Side-chain variants of a nanobody directed at bacterial RuvC

The starting design was a nanobody modelled against the bacterial crossover junction endodeoxyribonuclease RuvC. It lay across a helix and the neighbouring strands of the target, touching them with all three CDR loops and part of its framework. All structures and binding outcomes described here were predicted by computer, and none came from an experiment.

Target sequence: MIVLGIDPGLATVGYGVVSCDEKTRLQLIDYGTILTEAREQFPIRLKQISHGITQLIEMYSPDCVAFEELFFNKNVKTAINVAQARGAALVAASEKTEELYEYTPLQIKQAVVGYGRADKNQVQIMVKTLLSLKEIPKPDDAADAVAVAICHAHSAHTAGILNTKIK

Starting nanobody: DVQLVESGGGLVQAGGSLRLSCAASGFTFSDFNVYWGRQAPGKGREWVSGINPKGDTTAYASSVKGRFTISRDNAKNTLYLQMNNLKPEDTALYYCARREAPSEPPLTVYWGQGTQVTVSS

Predicted complex (target, then binder):
């Protein structure tokens, strides 16, 4: 099973590609970012995100695409912009597959570290450990997206997976 | 400008070996992750293997792990795939691809044209 994990954003969209076999062994295939520039027109930035997601799906032929759910307590303007960017990514992914899943930050932390109150550094250390990497993936957005992919890979082998499928 | 050219495909009997090459030009090869993929007749693309810029981290699809070995020669700008113990199921068009490094601008994937591998039973 190949999982494409997405950390939504406008300036930076993180992605991670992880394989998981029937024995739940994890392997990092790829990670990185889709970058858009603030000086670019907003609709063009969304188009670039959509195109990048399409390219990733065509390259890796993932069985599943997993997104982090948005959870914002503060800046409304930033939240709206990220939600629109996430929407562009969702539209692009939905044209390629119906196997779309989402996870809250708490679910990702529980799946990767073992408890939901983990900080970002603890999540990134566990990403390195679970994938037997020599160093933590950079930038942080890519590491976070790899964590989303790991979360789905672990959840896919449990009885609750249909509860995280985007309806 | 960016070019990836595969070679080394051919007809081989089951249990045999082949070594594929991918010659890269138009970019700084040593800065990029590179990959092998394949497409069997009437099927979708399948990711096969990947290797990081330094060549010290590799990844394989479960269907080829233990049989295939990816490597790179950054001095020659060349990616390799050593395929051992070939099976009829390995029959496909094999192609290489370049991924973006994490610090790269908006994602673009470049593909080779492919080289045919046919495994007879």
């Amino acid at each position: 099973m190949i999982v494409l994990g997405i950390d939504p954003g406008l300036a930076t969209v993180g992605y991670g590609v992880v394989s998981c076999d029937e024995k739940t062994r994890l392997q990092l295939i790829d990670y990185g970012t889709i970058l858009t520039e603030a000086r670019e027109q907003f609709p063009i930035r969304l188009k670039q995100i959509s195109h990048g997601i399409t390219q990733l799906i065509e390259m890796y032929s993932p069985d599943c695409v997993a997104f982090e759910e948005l959870f914002f307590n503060k800046n409304v303007k930033t939240a709206i912009n990220v939600a629109q960017a996430r929407g562009a990514a969702l539209v692009a992914a939905s044209e390629k597959t119906e196997e779309l899943y989402e996870y809250t930050p708490l679910q990702i932390k529980q799946a990767v570290v073992g408890y939901g109150r983990a900080d970002k550094n603890q999540v990134q250390i566990m990403v390195k450990t679970l994938l037997s990497l020599k160093e933590i993936p950079k930038p942080d957005d890519a590491a976070d997206a790899v964590a989303v992919a790991i979360c789905h890979a672990h959840s896919a082998h449990t009885a609750g997976i249909l509860n995280t499928k985007i309806k | 400008d960016v070019q990836l050219v595969e070679s080394g495909g051919g007809l081989v009997q089951a249990g045999g070996s082949l070594r594929l090459s991918c010659a890269a030009s138009g970019f700084t090869f040593s800065d990029f992750n590179v990959y092998w993929g394949r497409q069997a007749p009437g099927k979708g693309r399948e990711w096969v293997s990947g290797i990081n810029p330094k060549g010290d981290t590799t990844a394989y699809a479960s269907s080829v792990k233990g049989r295939f070995t990816i490597s790179r020669d950054n001095a020659k700008n060349t990616l390799y795939l050593q395929m051992n113990n070939l099976k009829p199921e390995d029959t496909a068009l094999y192609y290489c691809a370049r991924r973006e490094a994490p610090s790269e601008p908006p994602l673009t994937v470049y593909w080779g044209q492919g080289t045919q591998v046919t495994v007879s039973s």

Residues are numbered sequentially along each chain, without an antibody numbering scheme. From CDR3, Arg99 reached target Asp30, while Leu107, Val109 and framework Trp111 lined the target helix between Gly52 and Met59. Nanobody Tyr35 and Trp47 both rested on target Tyr60, and Asp56 in CDR2 paired with target Lys134. Each variant was made from, and compared with, the best design so far, called the working design.

The first variant carried R99Y in CDR3, where Arg99 had formed a salt bridge with target Asp30 and a hydrogen bond to the backbone of target Tyr31. The edit was predicted to be damaging. The nanobody could not be placed reliably, plausibly because a neutral ring could not replace the charge pair.

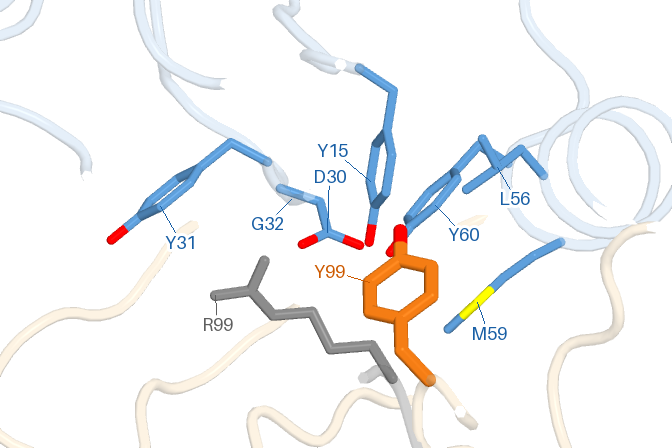
R99Y laid onto the earlier pose, with the old side chain in gray, the new one in orange and target residues including Asp30 and Tyr31 in blue. Only one of the repeated predictions is pictured each time, with dashes for its possible hydrogen bonds; the text follows the consensus of the predictions, so the two can differ.

V109I enlarged a CDR3 valine that rested on target Met59. It was predicted to be tolerated, with no clear gain, and valine stayed. Isoleucine touched target Gln55 as well as Met59, and nanobody Ala97 also met Met59, but these additions apparently mattered little.

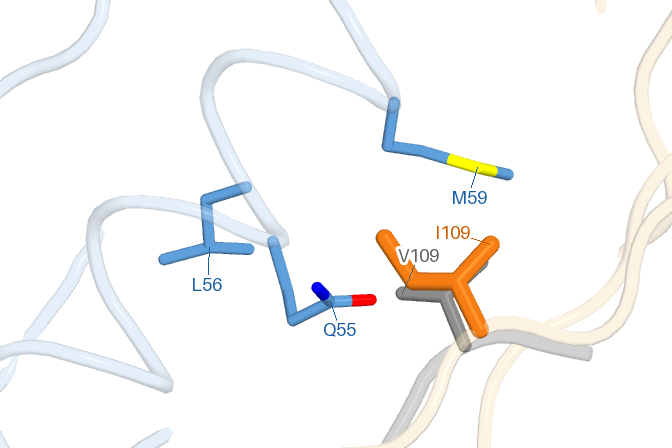
V109I beside target Gln55, Leu56 and Met59.

R99Y and V109N together replaced the arginine paired with target Asp30 and the valine on target Met59. The combination was predicted to be damaging and gave no dependable binding arrangement. Since R99Y had done this alone, the effect of the asparagine could not be judged.

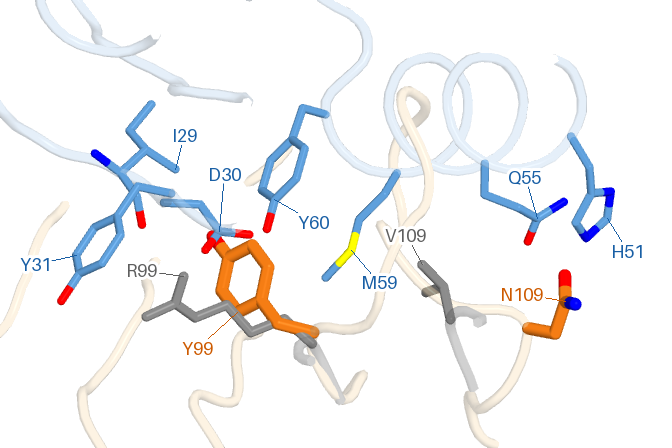
R99Y and V109N laid onto the earlier pose, near target Asp30, Gln55 and Met59.

R99N put a short amide in place of the arginine that bonded to target Asp30 and Tyr31. The prediction was that it would be damaging, and the nanobody's position became uncertain. Asparagine can donate hydrogen bonds, but it probably lacked the necessary reach and charge.

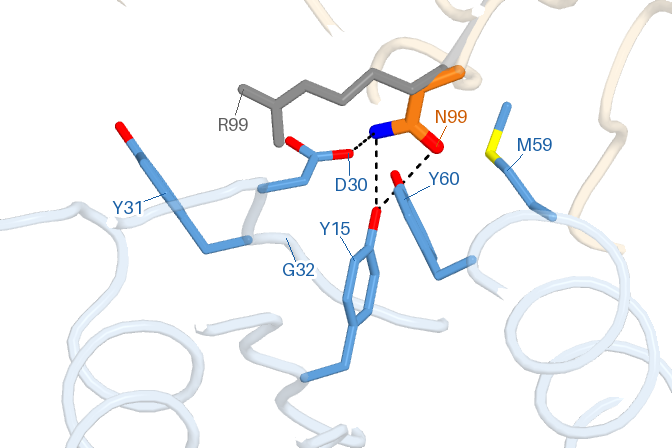
R99N with target Tyr15, Asp30 and Tyr31.

R99K exchanged the same arginine, with its links to target Asp30 and Tyr31, for lysine. This edit was predicted to be advantageous and entered the working design. Lys99 kept the salt bridge, lost the backbone hydrogen bond and lay against target Tyr15 and Met59. Its slimmer tip may have let the aliphatic chain settle between these residues while still delivering a positive charge to Asp30.

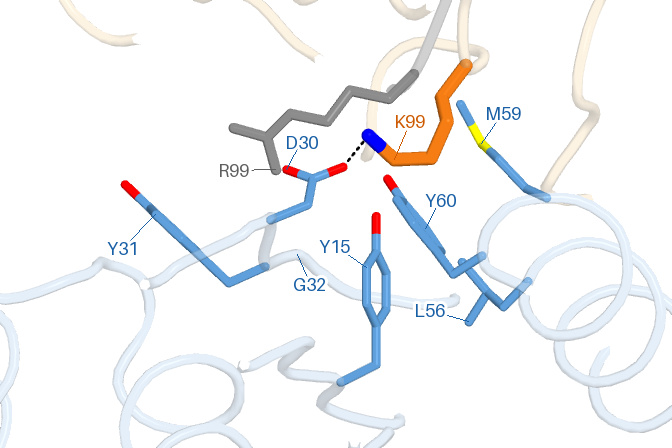
R99K among target Tyr15, Asp30 and Met59.

K99W introduced tryptophan where lysine had contacted target Tyr15, Asp30 and Met59. It was predicted to be severely damaging, and no trustworthy placement emerged. The indole removed the charge and was probably too bulky for the space as well.

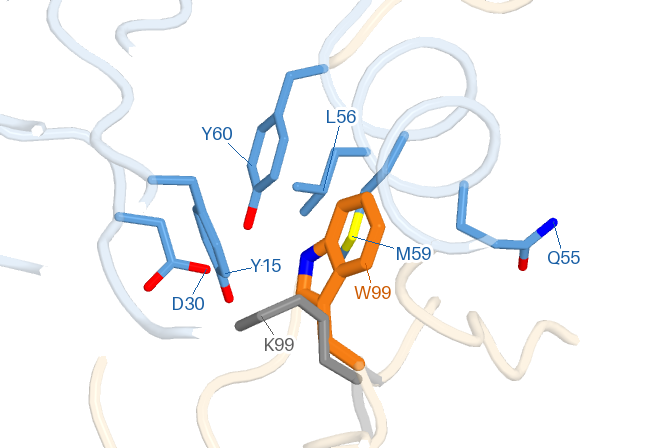
K99W laid onto the earlier pose, with target Tyr15, Asp30 and Met59.

In CDR2, A59L lengthened an alanine that touched target Gln27. Leucine was predicted to be tolerated and was not retained. It reached target Ile29 in addition to Gln27, while nanobody Tyr35 no longer packed against target Asp30, so gain and loss may have cancelled.

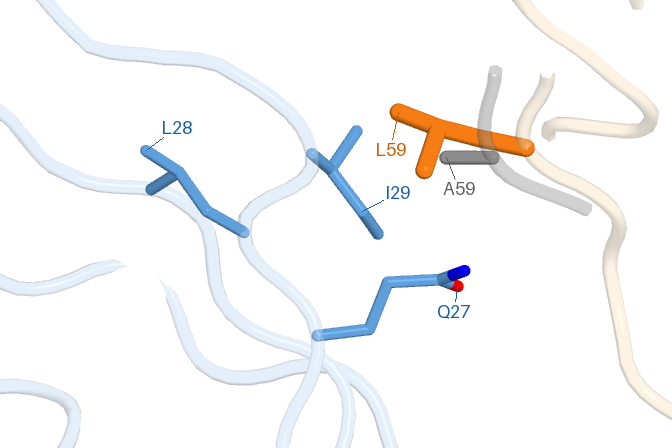
A59L alongside target Gln27, Leu28 and Ile29.

K99V substituted a small branched residue for the lysine that joined target Asp30 and lay on Tyr15 and Met59. A damaging effect was predicted. Val99 only grazed target Tyr15, Met59 and Tyr60, and nanobody Val109 lost a backbone hydrogen bond to target Gln55. New contacts from nanobody Trp47 and Ala97 seemingly could not make up for this and the missing salt bridge.

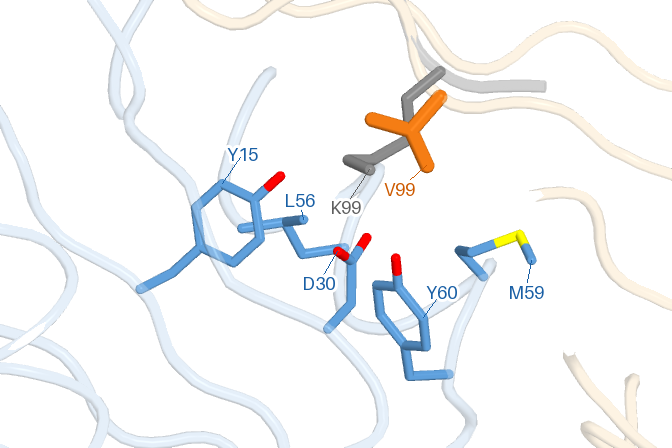
K99V with target Tyr15, Asp30, Met59 and Tyr60.

V109D placed an acid where valine, in the working design, lay against target Gln55 and Met59 and made a backbone hydrogen bond to Gln55. It was predicted to be damaging. Asp109 held no persistent contact and the nanobody sat differently, probably because burying a carboxylate against methionine is costly.

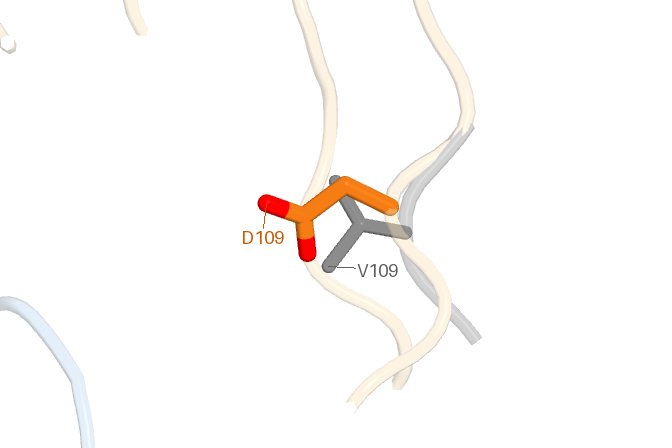
V109D with the old nanobody laid onto the new pose and no target residue near enough to draw.

V109I was then made in the Lys99 background, again replacing the valine on target Gln55 and Met59. It was predicted to be tolerated, leaving the working design unchanged. Isoleucine preserved both contacts and the backbone hydrogen bond, which suggested that either branched hydrophobic residue suited the helix. Elsewhere, nanobody Trp47 gained contact with target Ile2, and nanobody Tyr35 lost its packing against target Asp30.

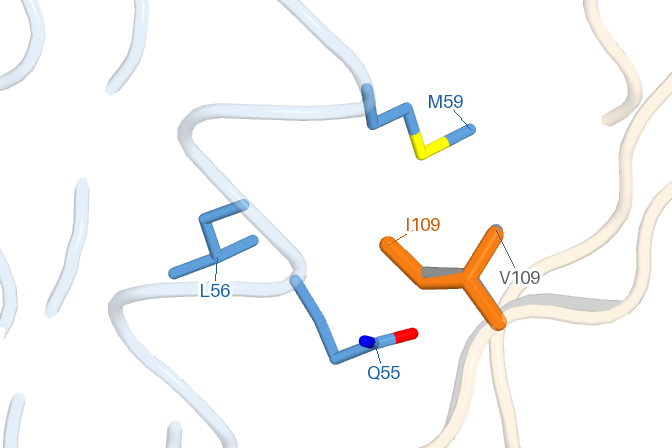
V109I in the Lys99 background, beside target Gln55, Leu56 and Met59.

P106G removed a CDR3 proline that leaned on target Gln48. The edit was predicted to be strongly advantageous and was carried forward. Gly106 formed a main-chain hydrogen bond with the backbone of target Leu35, although nanobody Pro105 lost contact with that leucine and nanobody Leu107 with target Gly52. Proline has no amide hydrogen to donate and restricts the chain, so glycine probably supplied both the donor and the freedom to meet the target strand.

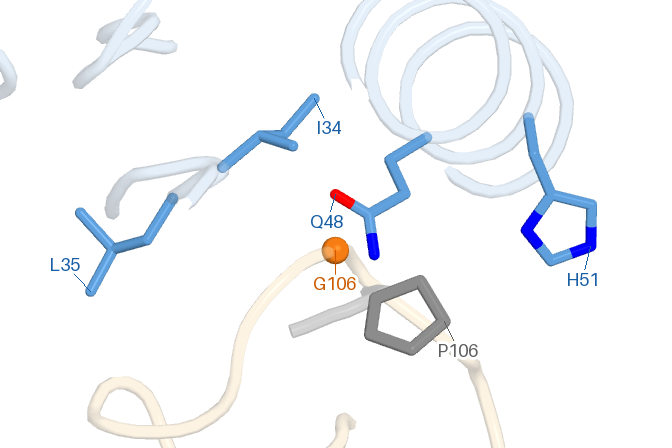
P106G near target Ile34, Leu35 and Gln48.

Y35H in CDR1 was combined with T57E in CDR2. Tyr35 had hydrogen-bonded to target Asp30 and packed against Asp30 and Met59, whereas Thr57 only brushed target Lys134. Predicted to be advantageous, the pair joined the working design. His35 touched target Asp30, Met59 and Tyr60 and hydrogen-bonded to Tyr60, while nanobody Asn33 gained a hydrogen bond to Asp30. Glu57 still only brushed Lys134. The smaller ring may have allowed a better polar network, but neither edit was examined alone, so neither could be credited.

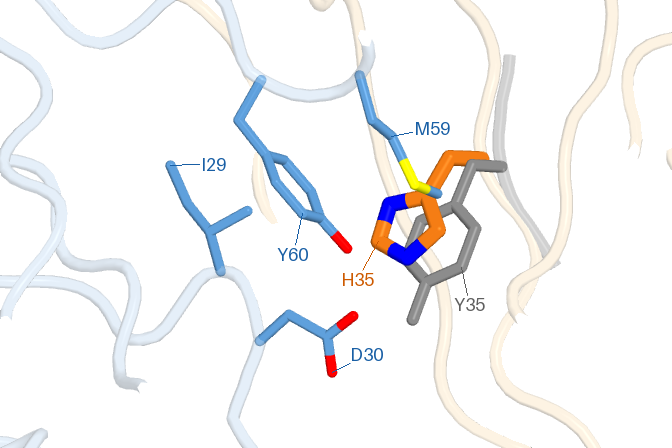
Y35H with target Ile29, Asp30, Met59 and Tyr60.

E57D shortened the glutamate that marginally touched target Lys134. The change was predicted to be tolerated, and glutamate remained. Asp57 had no lasting target contact, suggesting that the glancing one had contributed little.

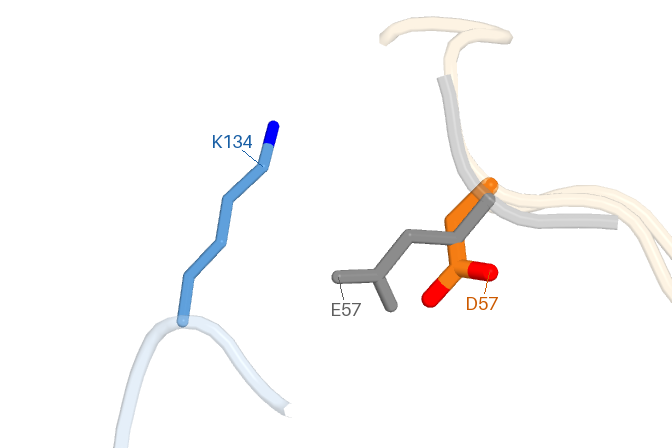
E57D and target Lys134.

E100S replaced a CDR3 glutamate that had no consistent contact with the target. Serine was predicted to be advantageous and was kept. It made no consistent contact either, so the interface did not explain the result. Removing a negative charge beside Lys99, on a loop approaching target Asp30, was one possible cause.

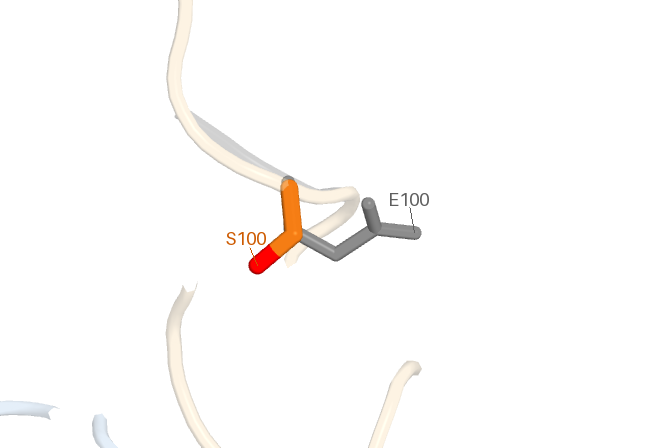
E100S, with no target residue close enough to be shown.

A59L was revisited in this working design, where Ala59 still touched target Gln27. Once more it was predicted to be tolerated and was not adopted. Leucine again added target Ile29, but the salt bridge between nanobody Asp56 and target Lys134 disappeared, perhaps offsetting the extra packing.

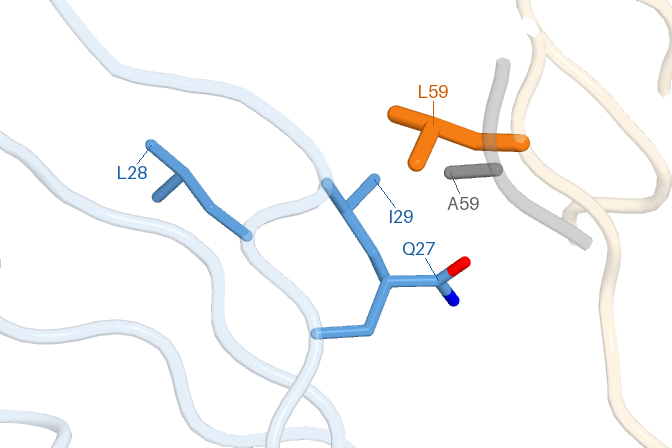
A59L in the Ser100 background, with target Gln27, Leu28 and Ile29.

T108Y put an aromatic ring on CDR3 where threonine skimmed target His51 and Gln55. It was predicted to be tolerated, without benefit, and threonine stayed. Tyrosine only skimmed the same residues, presumably because this position pointed largely away from the helix.

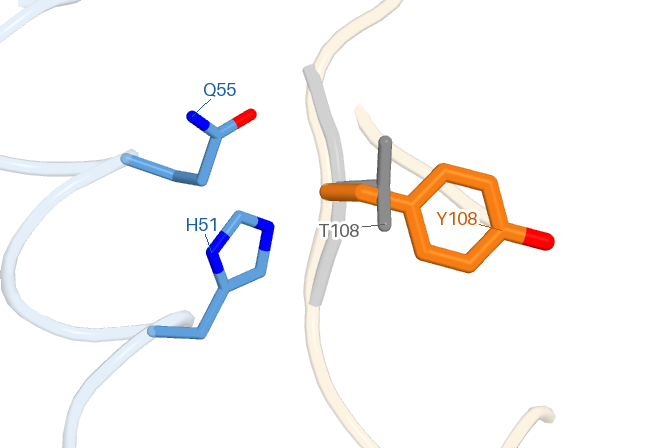
T108Y near target His51 and Gln55.

The best design overall carried Y35H, T57E, R99K, E100S and P106G. Together these edits were predicted to be strongly advantageous relative to the start, and the interface was modelled with confidence.

Final nanobody: DVQLVESGGGLVQAGGSLRLSCAASGFTFSDFNVHWGRQAPGKGREWVSGINPKGDETAYASSVKGRFTISRDNAKNTLYLQMNNLKPEDTALYYCARKSAPSEPGLTVYWGQGTQVTVSS

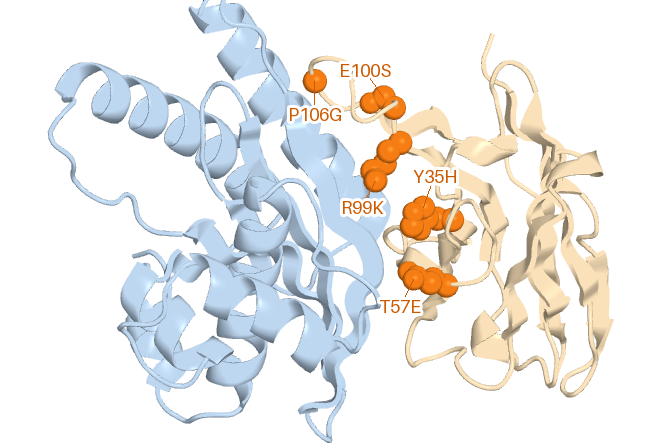
The final complex, with the target in pale blue, the nanobody in pale orange and side chains that differ from the start as orange spheres.

For this face of RuvC, the predictions favored a slender, positively charged residue at nanobody position 99, paired with target Asp30 and lying on Tyr15 and Met59, with lysine preferred to arginine. They favored glycine at 106 for a backbone bond to target Leu35, and valine or isoleucine at 109 against target Gln55 and Met59. Nanobody His35, bonded to target Tyr60, was favored in company with Glu57, and serine was preferred to glutamate at 100 for reasons that remained uncertain.

Unedited nanobody residues supplied much of the surrounding modelled interface: Trp47 on target Ile29 and Tyr60, Leu107 on target Tyr15, Ile34 and Leu56, Trp111 on target Glu58 and Met59, and Asp56 opposite target Lys134. Extra bulk at nanobody positions 59 and 108 brought no predicted gain. The choices to avoid, according to the predictions, were an uncharged residue at 99, especially tryptophan, an aspartate at 109 and a proline at 106.